# Nanobody mutations against the Haemophilus JetD C-terminal domain-containing protein

Target, the Wadjet protein JetD C-terminal domain-containing protein from Haemophilus: MLGAGYGWQALAEAKWLNQCEIYYWGNLDTHGFAILDRLRRHFPHTISFLMDEETLLNYPYFWSKESKPKIENLTLLTEDELQLYLALQYHQFGKNVRLEQEFIPFSVVKSAIEKMTNSKNQEKK

Starting nanobody, numbered sequentially: QVQLVESGGGLVQPGRSLRLSCAASGYISSKSIMAWYRQAPGKQRELVASILRDYPPNYADSVKGRFTISRDNGKNTVYLQMNSLKPEDTAVYYCNVPVPDYWGQGTQVTVSS

Predicted structure:
């Protein structure tokens, strides 16, 4: 399940999603991680992709500024996601740095989706 | 459980230097953020400096150019070199590892003539 700009409340009410693999791709900023945290309150099995440090560092030319960064504690991020969320809050890459998802090339997104599908098939044995 | 123990605080005159140390009692990943916070009387705790691996450290504007954070992963220790100290730097300084959220007990720094 992939979607940019989905209203999370409509997705949260769709209980059939508990029977699906859920992948989330948002902006690499504090708001993107806050949305992921809220999504996991309803779907704990949600997996983020292209929201990691490598992705951020591969596109520094496209970095921009997040206007009102989140300061809240997020409790449902993985350890790696939380490290990156805090690195953004602590300005480790610069003040209020963000990478909007639309600046990531489509070929990279397609390859990431294919890798997740292939990795799932290999874990079957 | 990991305990963080700060040391190196004290009373110094303006313009002098202090070096704070923070030693961890257990494993801290070399990929973890380590940070220094401070809290002056009557004020909220504020981030002073943070360090992530070999990336450039981040500093509060009020301490840029005067303070330097560094890290020795072999000793599980983070340092804060504080130069050109001002009375405004007077505070309790805390070491922090945000993931998982570990805090030290703090060390007092007082800058007074």
């Amino acid at each position: 399940m992939l979607g940019a700009g989905y209203g999370w409340q409509a997705l949260a009410e769709a209980k059939w999603l508990n029977q699906c693999e859920i992948y989330y791709w948002g902006n690499l900023d504090t708001h993107g991680f806050a949305i992921l945290d809220r999504l996991r309150r309803h779907f704990p099995h949600t997996i983020s992709f292209l929201m990691d440090e490598e992705t951020l560092l591969n596109y520094p030319y496209f970095w921009s500024k997040e206007s009102k960064p989140k300061i809240e504690n997020l409790t449902l991020l993985t350890e790696d996601e939380l490290q990156l969320y805090l690195a953004l809050q602590y300005h480790q890459f610069g003040k209020n740095v963000r990478l909007e998802q639309e600046f990531i090339p489509f070929s990279v997104v397609k390859s990431a989706i294919e890798k997740m599908t292939n990795s799932k098939n290999q874990e079957k044995k | 459980q990991v305990q963080l123990v700060e040391s190196g605080g004290g009373l110094v005159q303006p313009g002098r230097s202090l070096r704070l140390s923070c030693a961890a009692s257990g494993y801290i990943s070399s990929k973890s953020i380590m940070a220094w916070y401070r809290q002056a009387p009557g004020k909220q705790r504020e981030l002073v400096a943070s360090i992530l691996r070999d990336y450039p450290p981040n500093y509060a504007d009020s301490v840029k150019g005067r303070f330097t954070i560094s890290r020795d992963n072999g000793k599980n220790t983070v340092y804060l070199q504080m130069n050109s100290l001002k009375p405004e730097d007077t505070a309790v300084y805390y070491c922090n590892v945000p993931v998982p959220d570990y805090w030290g007990q703090g060390t007092q720094v007082t800058v007074s003539s």

All structures and binding effects below were computed, and would need confirming by experiment.

## Round 1: L52I+Y55R+P98D

Predicted affinity fell relative to the starting nanobody, which remained the template. Binder Leu52 had rested against target Gln92, Tyr55 had hydrogen-bonded to target Glu53, and Pro98 had touched target Leu86 and Tyr90. The variant had no reliable modelled pose, but two new charges at largely nonpolar contacts may have been costly.

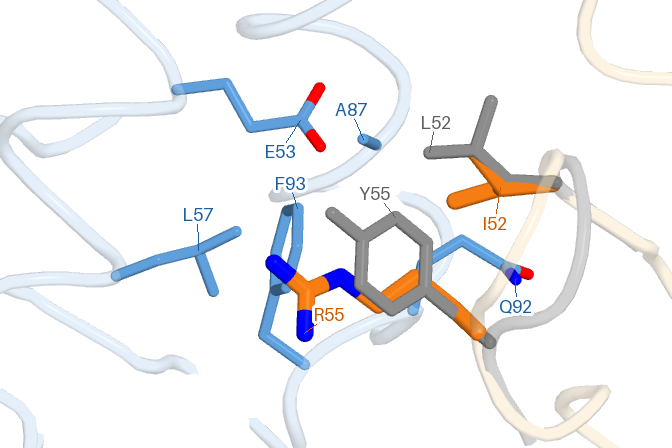
Y55R and L52I overlaid on the earlier pose near target Glu53 and Gln92, with old side chains gray, new ones orange and target residues blue. In every panel, a dashed line is a polar contact in that particular model; a bond that most other predictions lack is treated as absent in the text.

## Round 2: I33W+I51N+Y55N

This variant was a poorer predicted binder and could not be placed reliably. In CDR1, Ile33 had lain against target Leu86, Ala87 and Tyr90, where tryptophan may have been too bulky. Binder Ile51 had only grazed the target, while Asn55 gave up an aromatic ring.

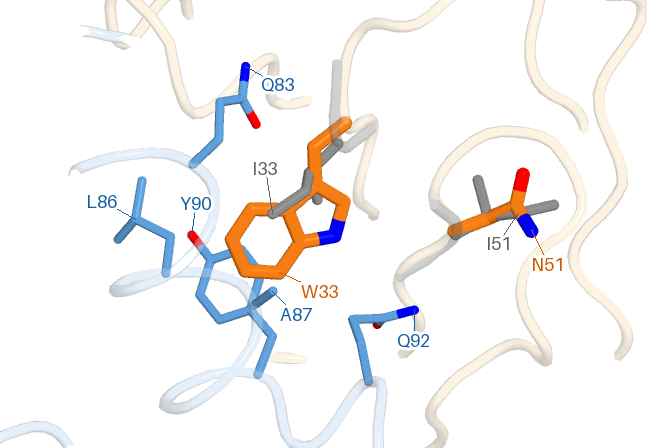
I33W and I51N overlaid on the earlier pose near target Leu86, Tyr90 and Gln92.

## Round 3: R53P+P56T+N58P

Predicted binding was reduced, and the pose became uncertain. In CDR2, Arg53 had formed a salt bridge with target Glu53, and Asn58 a hydrogen bond to the backbone of target Tyr90. Proline can supply neither. Binder Pro56 had made little contact.

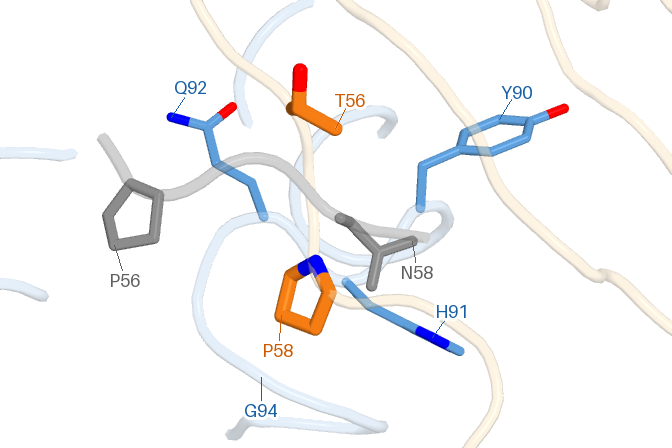
N58P and P56T beside target Tyr90, His91 and Gln92.

## Round 4: L52S+R53F+P98D

These mutations lowered predicted affinity and left no dependable pose. They removed the binder's leucine at target Gln92 and its charge partner for target Glu53. Asp98 also put a carboxylate where proline had met target Leu86 and Tyr90, probably a poor match.

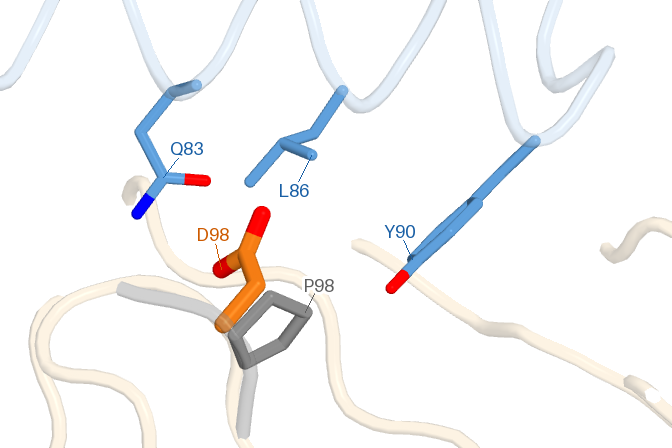
P98D overlaid on the earlier pose near target Leu86 and Tyr90.

## Round 5: I33H+S50T

Predicted affinity fell, and the orientation was unresolved. Binder Ile33 and Ser50 had both touched target Tyr90, with Ser50 also hydrogen-bonding to target Gln92. A histidine ring and an added methyl group may together have crowded the tyrosine.

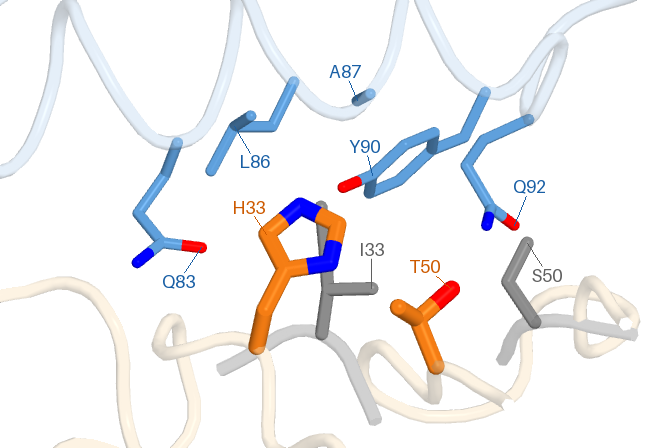
I33H and S50T near target Tyr90 and Gln92.

## Round 6: L52R+R53G

The pair gave a poorer predicted binder with no trustworthy pose. Moving the CDR2 arginine back one position apparently did not make up for removing Leu52 from target Gln92 and Arg53 from target Glu53.

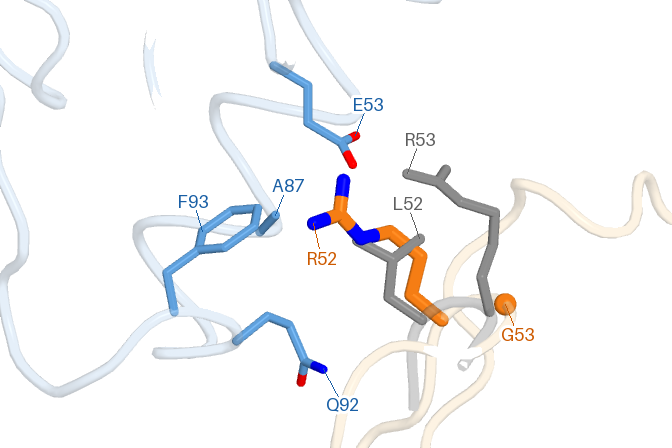
L52R and R53G overlaid on the earlier pose near target Glu53 and Gln92.

## Round 7: I33S+Y55F+P98R

Predicted binding was improved, and this variant became the template. The pose shifted. Binder Ser33 hydrogen-bonded to target Tyr90, and Arg98 lay against target Leu86. Phe55, lacking the hydroxyl that had bonded to target Glu53, settled against target Ala87, Gln92 and Phe93, a plausible site for a nonpolar ring.

Binder Leu52 moved from target Gln92 onto the helix bearing Gln83 and Leu86, while binder Tyr37 and Ser50 lost hydrogen bonds. The gain could not be assigned to any one mutation.

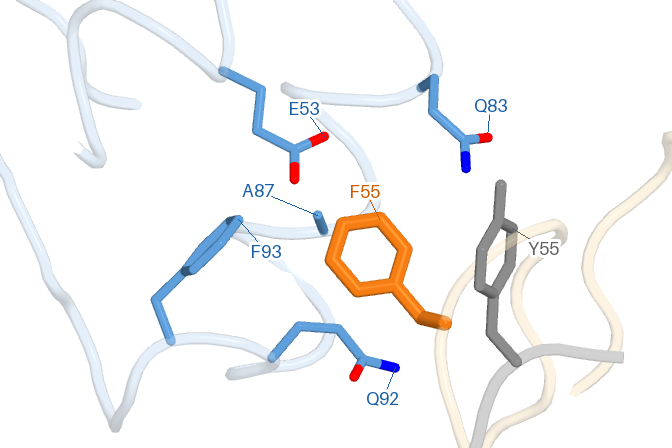
Y55F near target Ala87, Gln92 and Phe93, with the old binder overlaid on the new pose.

## Round 8: F55L+V99I

Predicted affinity fell sharply, and no reliable pose emerged. Leucine may have covered target Ala87, Gln92 and Phe93 less well than the flat ring of binder Phe55. In CDR3, isoleucine also enlarged Val99, which had touched target Leu82.

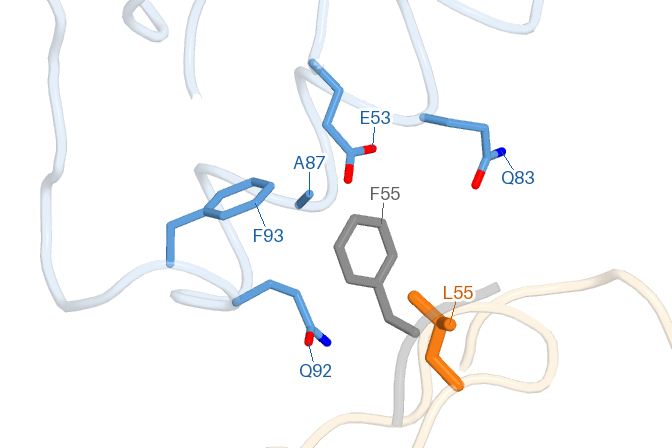
F55L near target Ala87, Gln92 and Phe93.

## Round 9: R53L+F55W+R98A

This was a much poorer predicted binder, with its placement in doubt. Binder Arg53 had been paired with target Glu79 in the shifted pose, a salt bridge leucine cannot form. Trp55 may have outgrown the phenylalanine site, and Ala98 removed most of a side chain that had reached target Leu86.

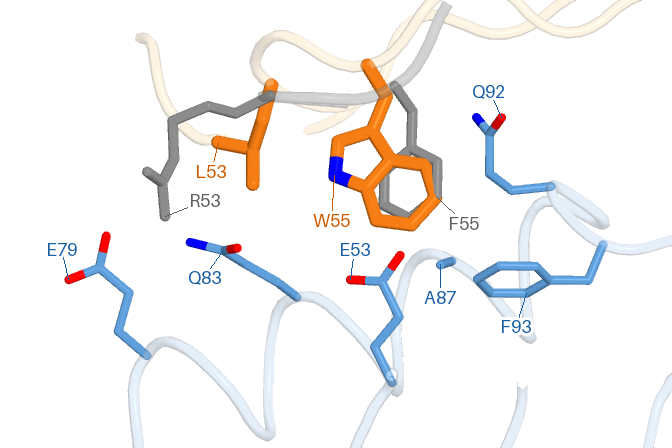
F55W and R53L near target Glu79, Gln83 and Phe93.

## Round 10: S29D+V99T

Predicted affinity rose, and both mutations entered the template. Binder position 29 made no stable target contact before or after, and Thr99 touched target Leu82 as the similarly shaped valine had. These contacts did not explain the gain.

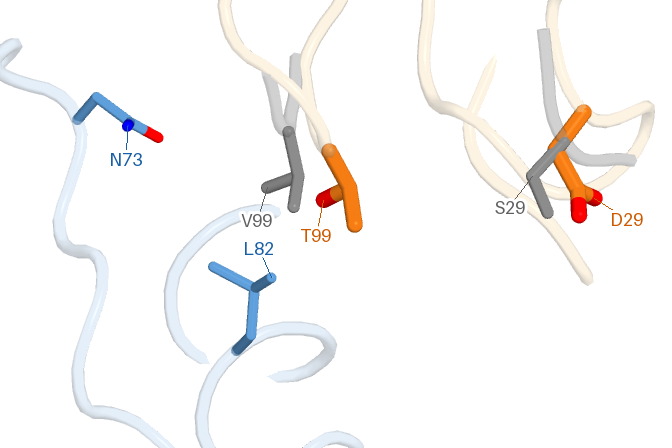
V99T and S29D, shown with target Asn73 and Leu82.

## Round 11: S50V+F55M+R98Y

Predicted binding was greatly reduced, leaving the pose undetermined. In the template, Arg98 had hydrogen-bonded to the backbone of target Ile71 and Glu72, which tyrosine was unlikely to reproduce. The binder also traded its Phe55 ring for a flexible chain and gained bulk at position 50, beside target Tyr90.

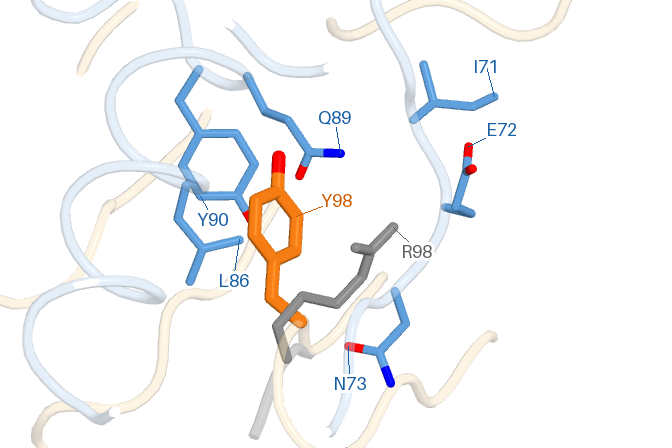
R98Y overlaid on the earlier pose near target Ile71, Glu72 and Leu86.

## Round 12: D29S+L52I+R98D

Predicted affinity dropped steeply, and the complex could not be modelled with confidence. Unlike arginine, Asp98 could not donate side-chain hydrogen bonds to the target backbone. Binder Leu52 had spanned target Gln83, Leu86, Ala87 and Tyr90, a fit that isoleucine's earlier branch may have disturbed. D29S reverted a position without stable contacts.

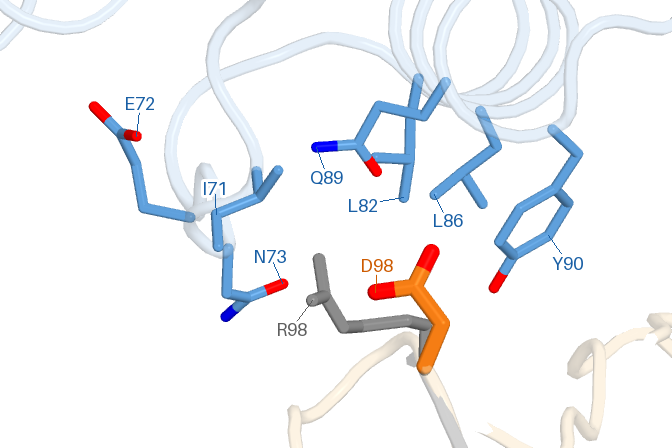
R98D overlaid on the earlier pose near target Ile71, Glu72 and Asn73.

## Round 13: S33G+S50T+I51V

The variant was a better predicted binder and was adopted as the template. Gly33 hydrogen-bonded to target Tyr90 through its backbone, Thr50 kept serine's contact with that ring, and Val51 had no stable target contact.

Binder Lys31 gained contacts with target Glu79 and Gln83, and framework Leu47 with target His91, although Arg98 lost its bond to target Ile71, among other losses. Removing the side chain at position 33 may have let CDR1 settle closer, but that mutation was not tested alone.

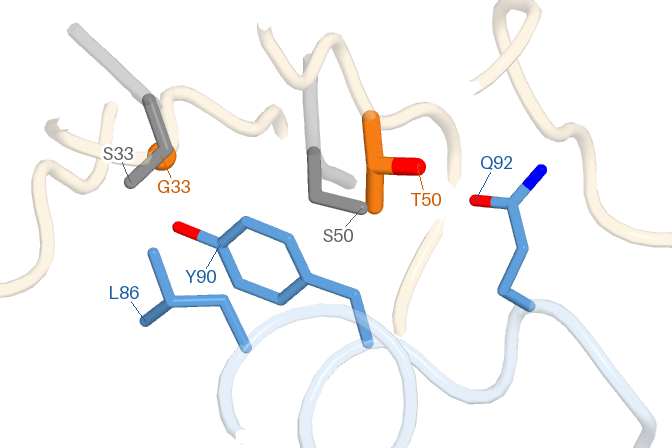
S33G and S50T near target Leu86 and Tyr90.

## Round 14: G33R+P56L+N96V

A large fall in predicted affinity followed, with no credible pose. Binder Gly33 and Asn96 had both hydrogen-bonded to target Tyr90, and the Pro56 backbone to target Gln92. Arginine probably crowded the tyrosine, valine removed a polar partner for it, and leucine may have loosened CDR2.

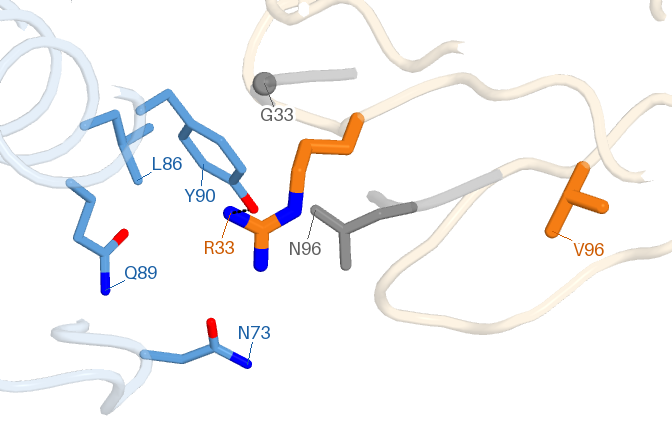
G33R and N96V near target Leu86 and Tyr90.

## Round 15: T50S+T99P

Predicted binding was improved, and the pair was carried forward. Binder Pro99 touched target Leu82 and Leu86, where threonine had reached only Leu82. Its nonpolar ring plausibly suited these leucines and stiffened CDR3.

The restored Ser50 stayed against target Tyr90, which gained a contact with binder Tyr37 and a hydrogen bond with the Arg98 backbone. Backbone bonds from binder Gly33 and Asp54 were lost.

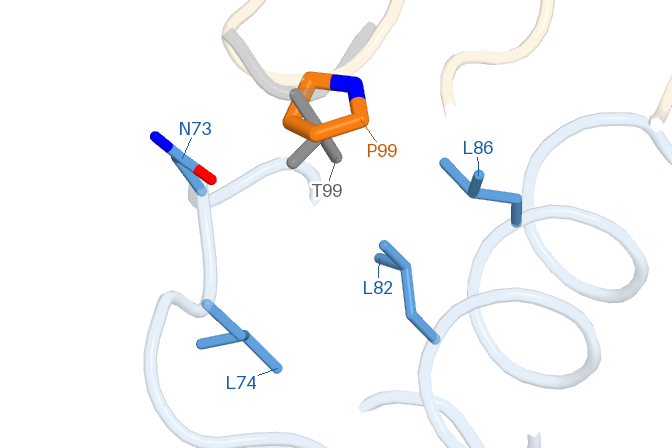
T99P near target Leu82 and Leu86.

## Round 16: S50T+R98Y

Predicted affinity fell markedly. Binder Tyr98 left target Tyr90, which arginine had contacted, for target Asn73, Leu82, Tyr85 and Leu86, and hydrogen-bonded to the backbone of target Leu74. Binder Thr50 added a bond to target Gln92.

These additions apparently did not offset the losses: binder Tyr37 left target Tyr90, Leu47 left target His91, and the salt bridge from Arg53 to target Glu79 broke.

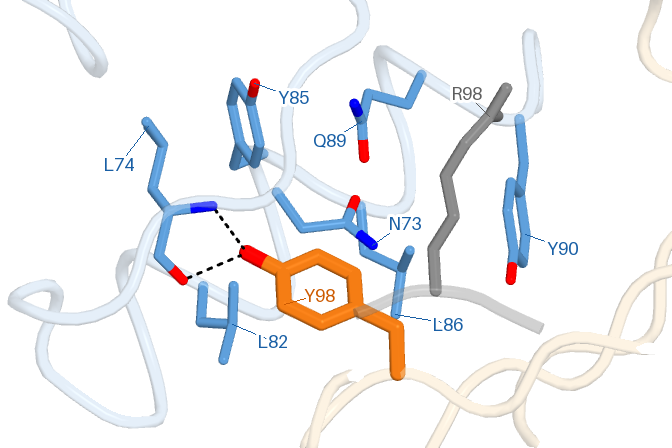
R98Y near target Leu82, Tyr85, Leu86 and Tyr90.

## Round 17: G33S+P99L

This variant was a far poorer predicted binder. Ser33 hydrogen-bonded to target Tyr90, but Leu99 kept only target Leu82 and lost Leu86. Binder Tyr37 and Leu47 again lost contacts, and Arg53 switched from target Glu79 to Glu53. Since Ser33 had been tolerated earlier, losing the proline may have mattered more, though the two were not separated.

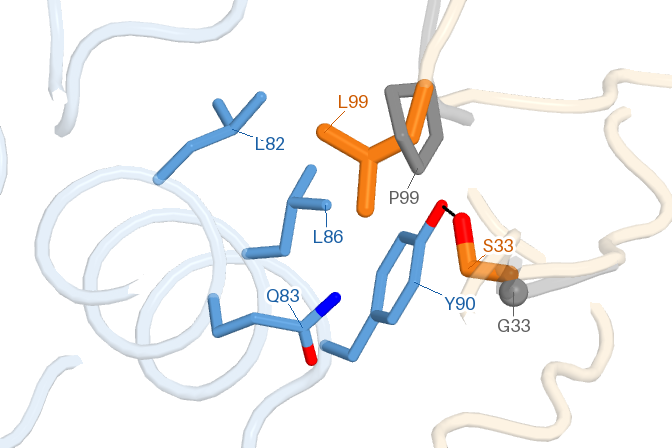
P99L and G33S near target Leu82, Leu86 and Tyr90, with the old binder overlaid on the new pose.

## Round 18: D54Q+R98F

Predicted binding was strongly reduced, and the pose was ill defined. Binder Asp54 had touched target Gln83 close to the like-charged Asp80, so glutamine might have relieved repulsion. Any such benefit was apparently outweighed, perhaps by losing binder Arg98 from target Tyr90.

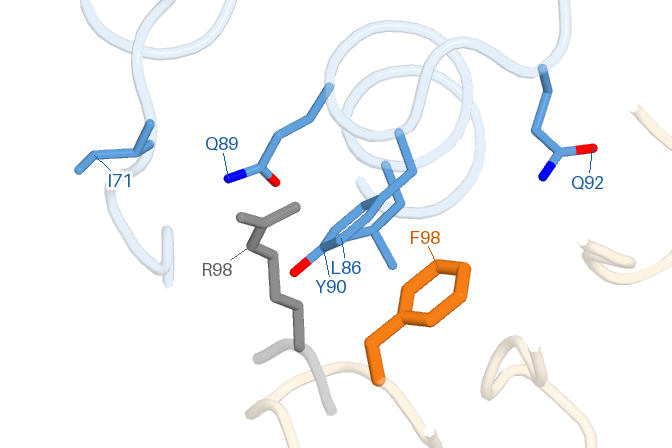
R98F near target Leu86 and Tyr90.

## Final design

The round 15 template was the best overall and a far better predicted binder than the start. It carried S29D+I33G+I51V+Y55F+P98R+V99P and had a confidently modelled interface.

Final sequence: QVQLVESGGGLVQPGRSLRLSCAASGYIDSKSGMAWYRQAPGKQRELVASVLRDFPPNYADSVKGRFTISRDNGKNTVYLQMNSLKPEDTAVYYCNVRPPDYWGQGTQVTVSS

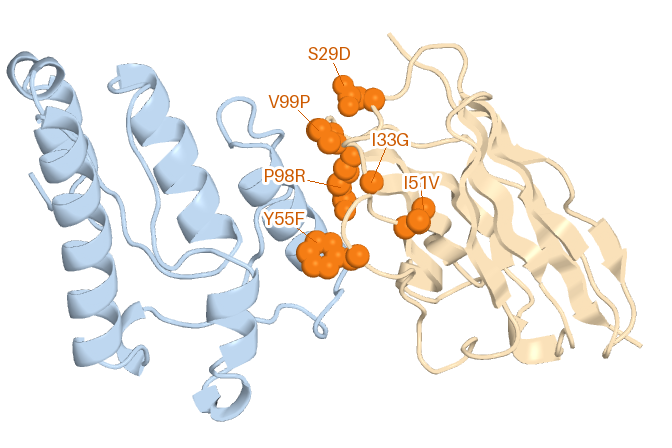
The final complex, with the target pale blue, the binder pale orange and side chains that differ from the start as orange spheres.

## What the predictions favored

Target Tyr90 was the centre of the interface, surrounded by binder Ala35, Tyr37, Leu47, Ser50, Leu52 and Arg98, with hydrogen bonds from Asn58, Asn96 and the Arg98 backbone. The predictions favored small binder residues nearby: glycine or serine at 33, and serine or threonine at 50.

Along the adjoining target helix, they favored binder Leu52 against Leu86 and Ala87, Phe55 between that helix and Phe93, and compact Pro99 against Leu82 and Leu86. Binder Arg53 supplied a positive charge for target Glu79.

Variants with tryptophan, histidine or arginine at binder position 33 were poorer predicted binders, as were all that replaced Leu52, Arg53, Phe55 or Arg98, or put aspartate at 98. Because mutations always came in groups, these preferences remained inferences.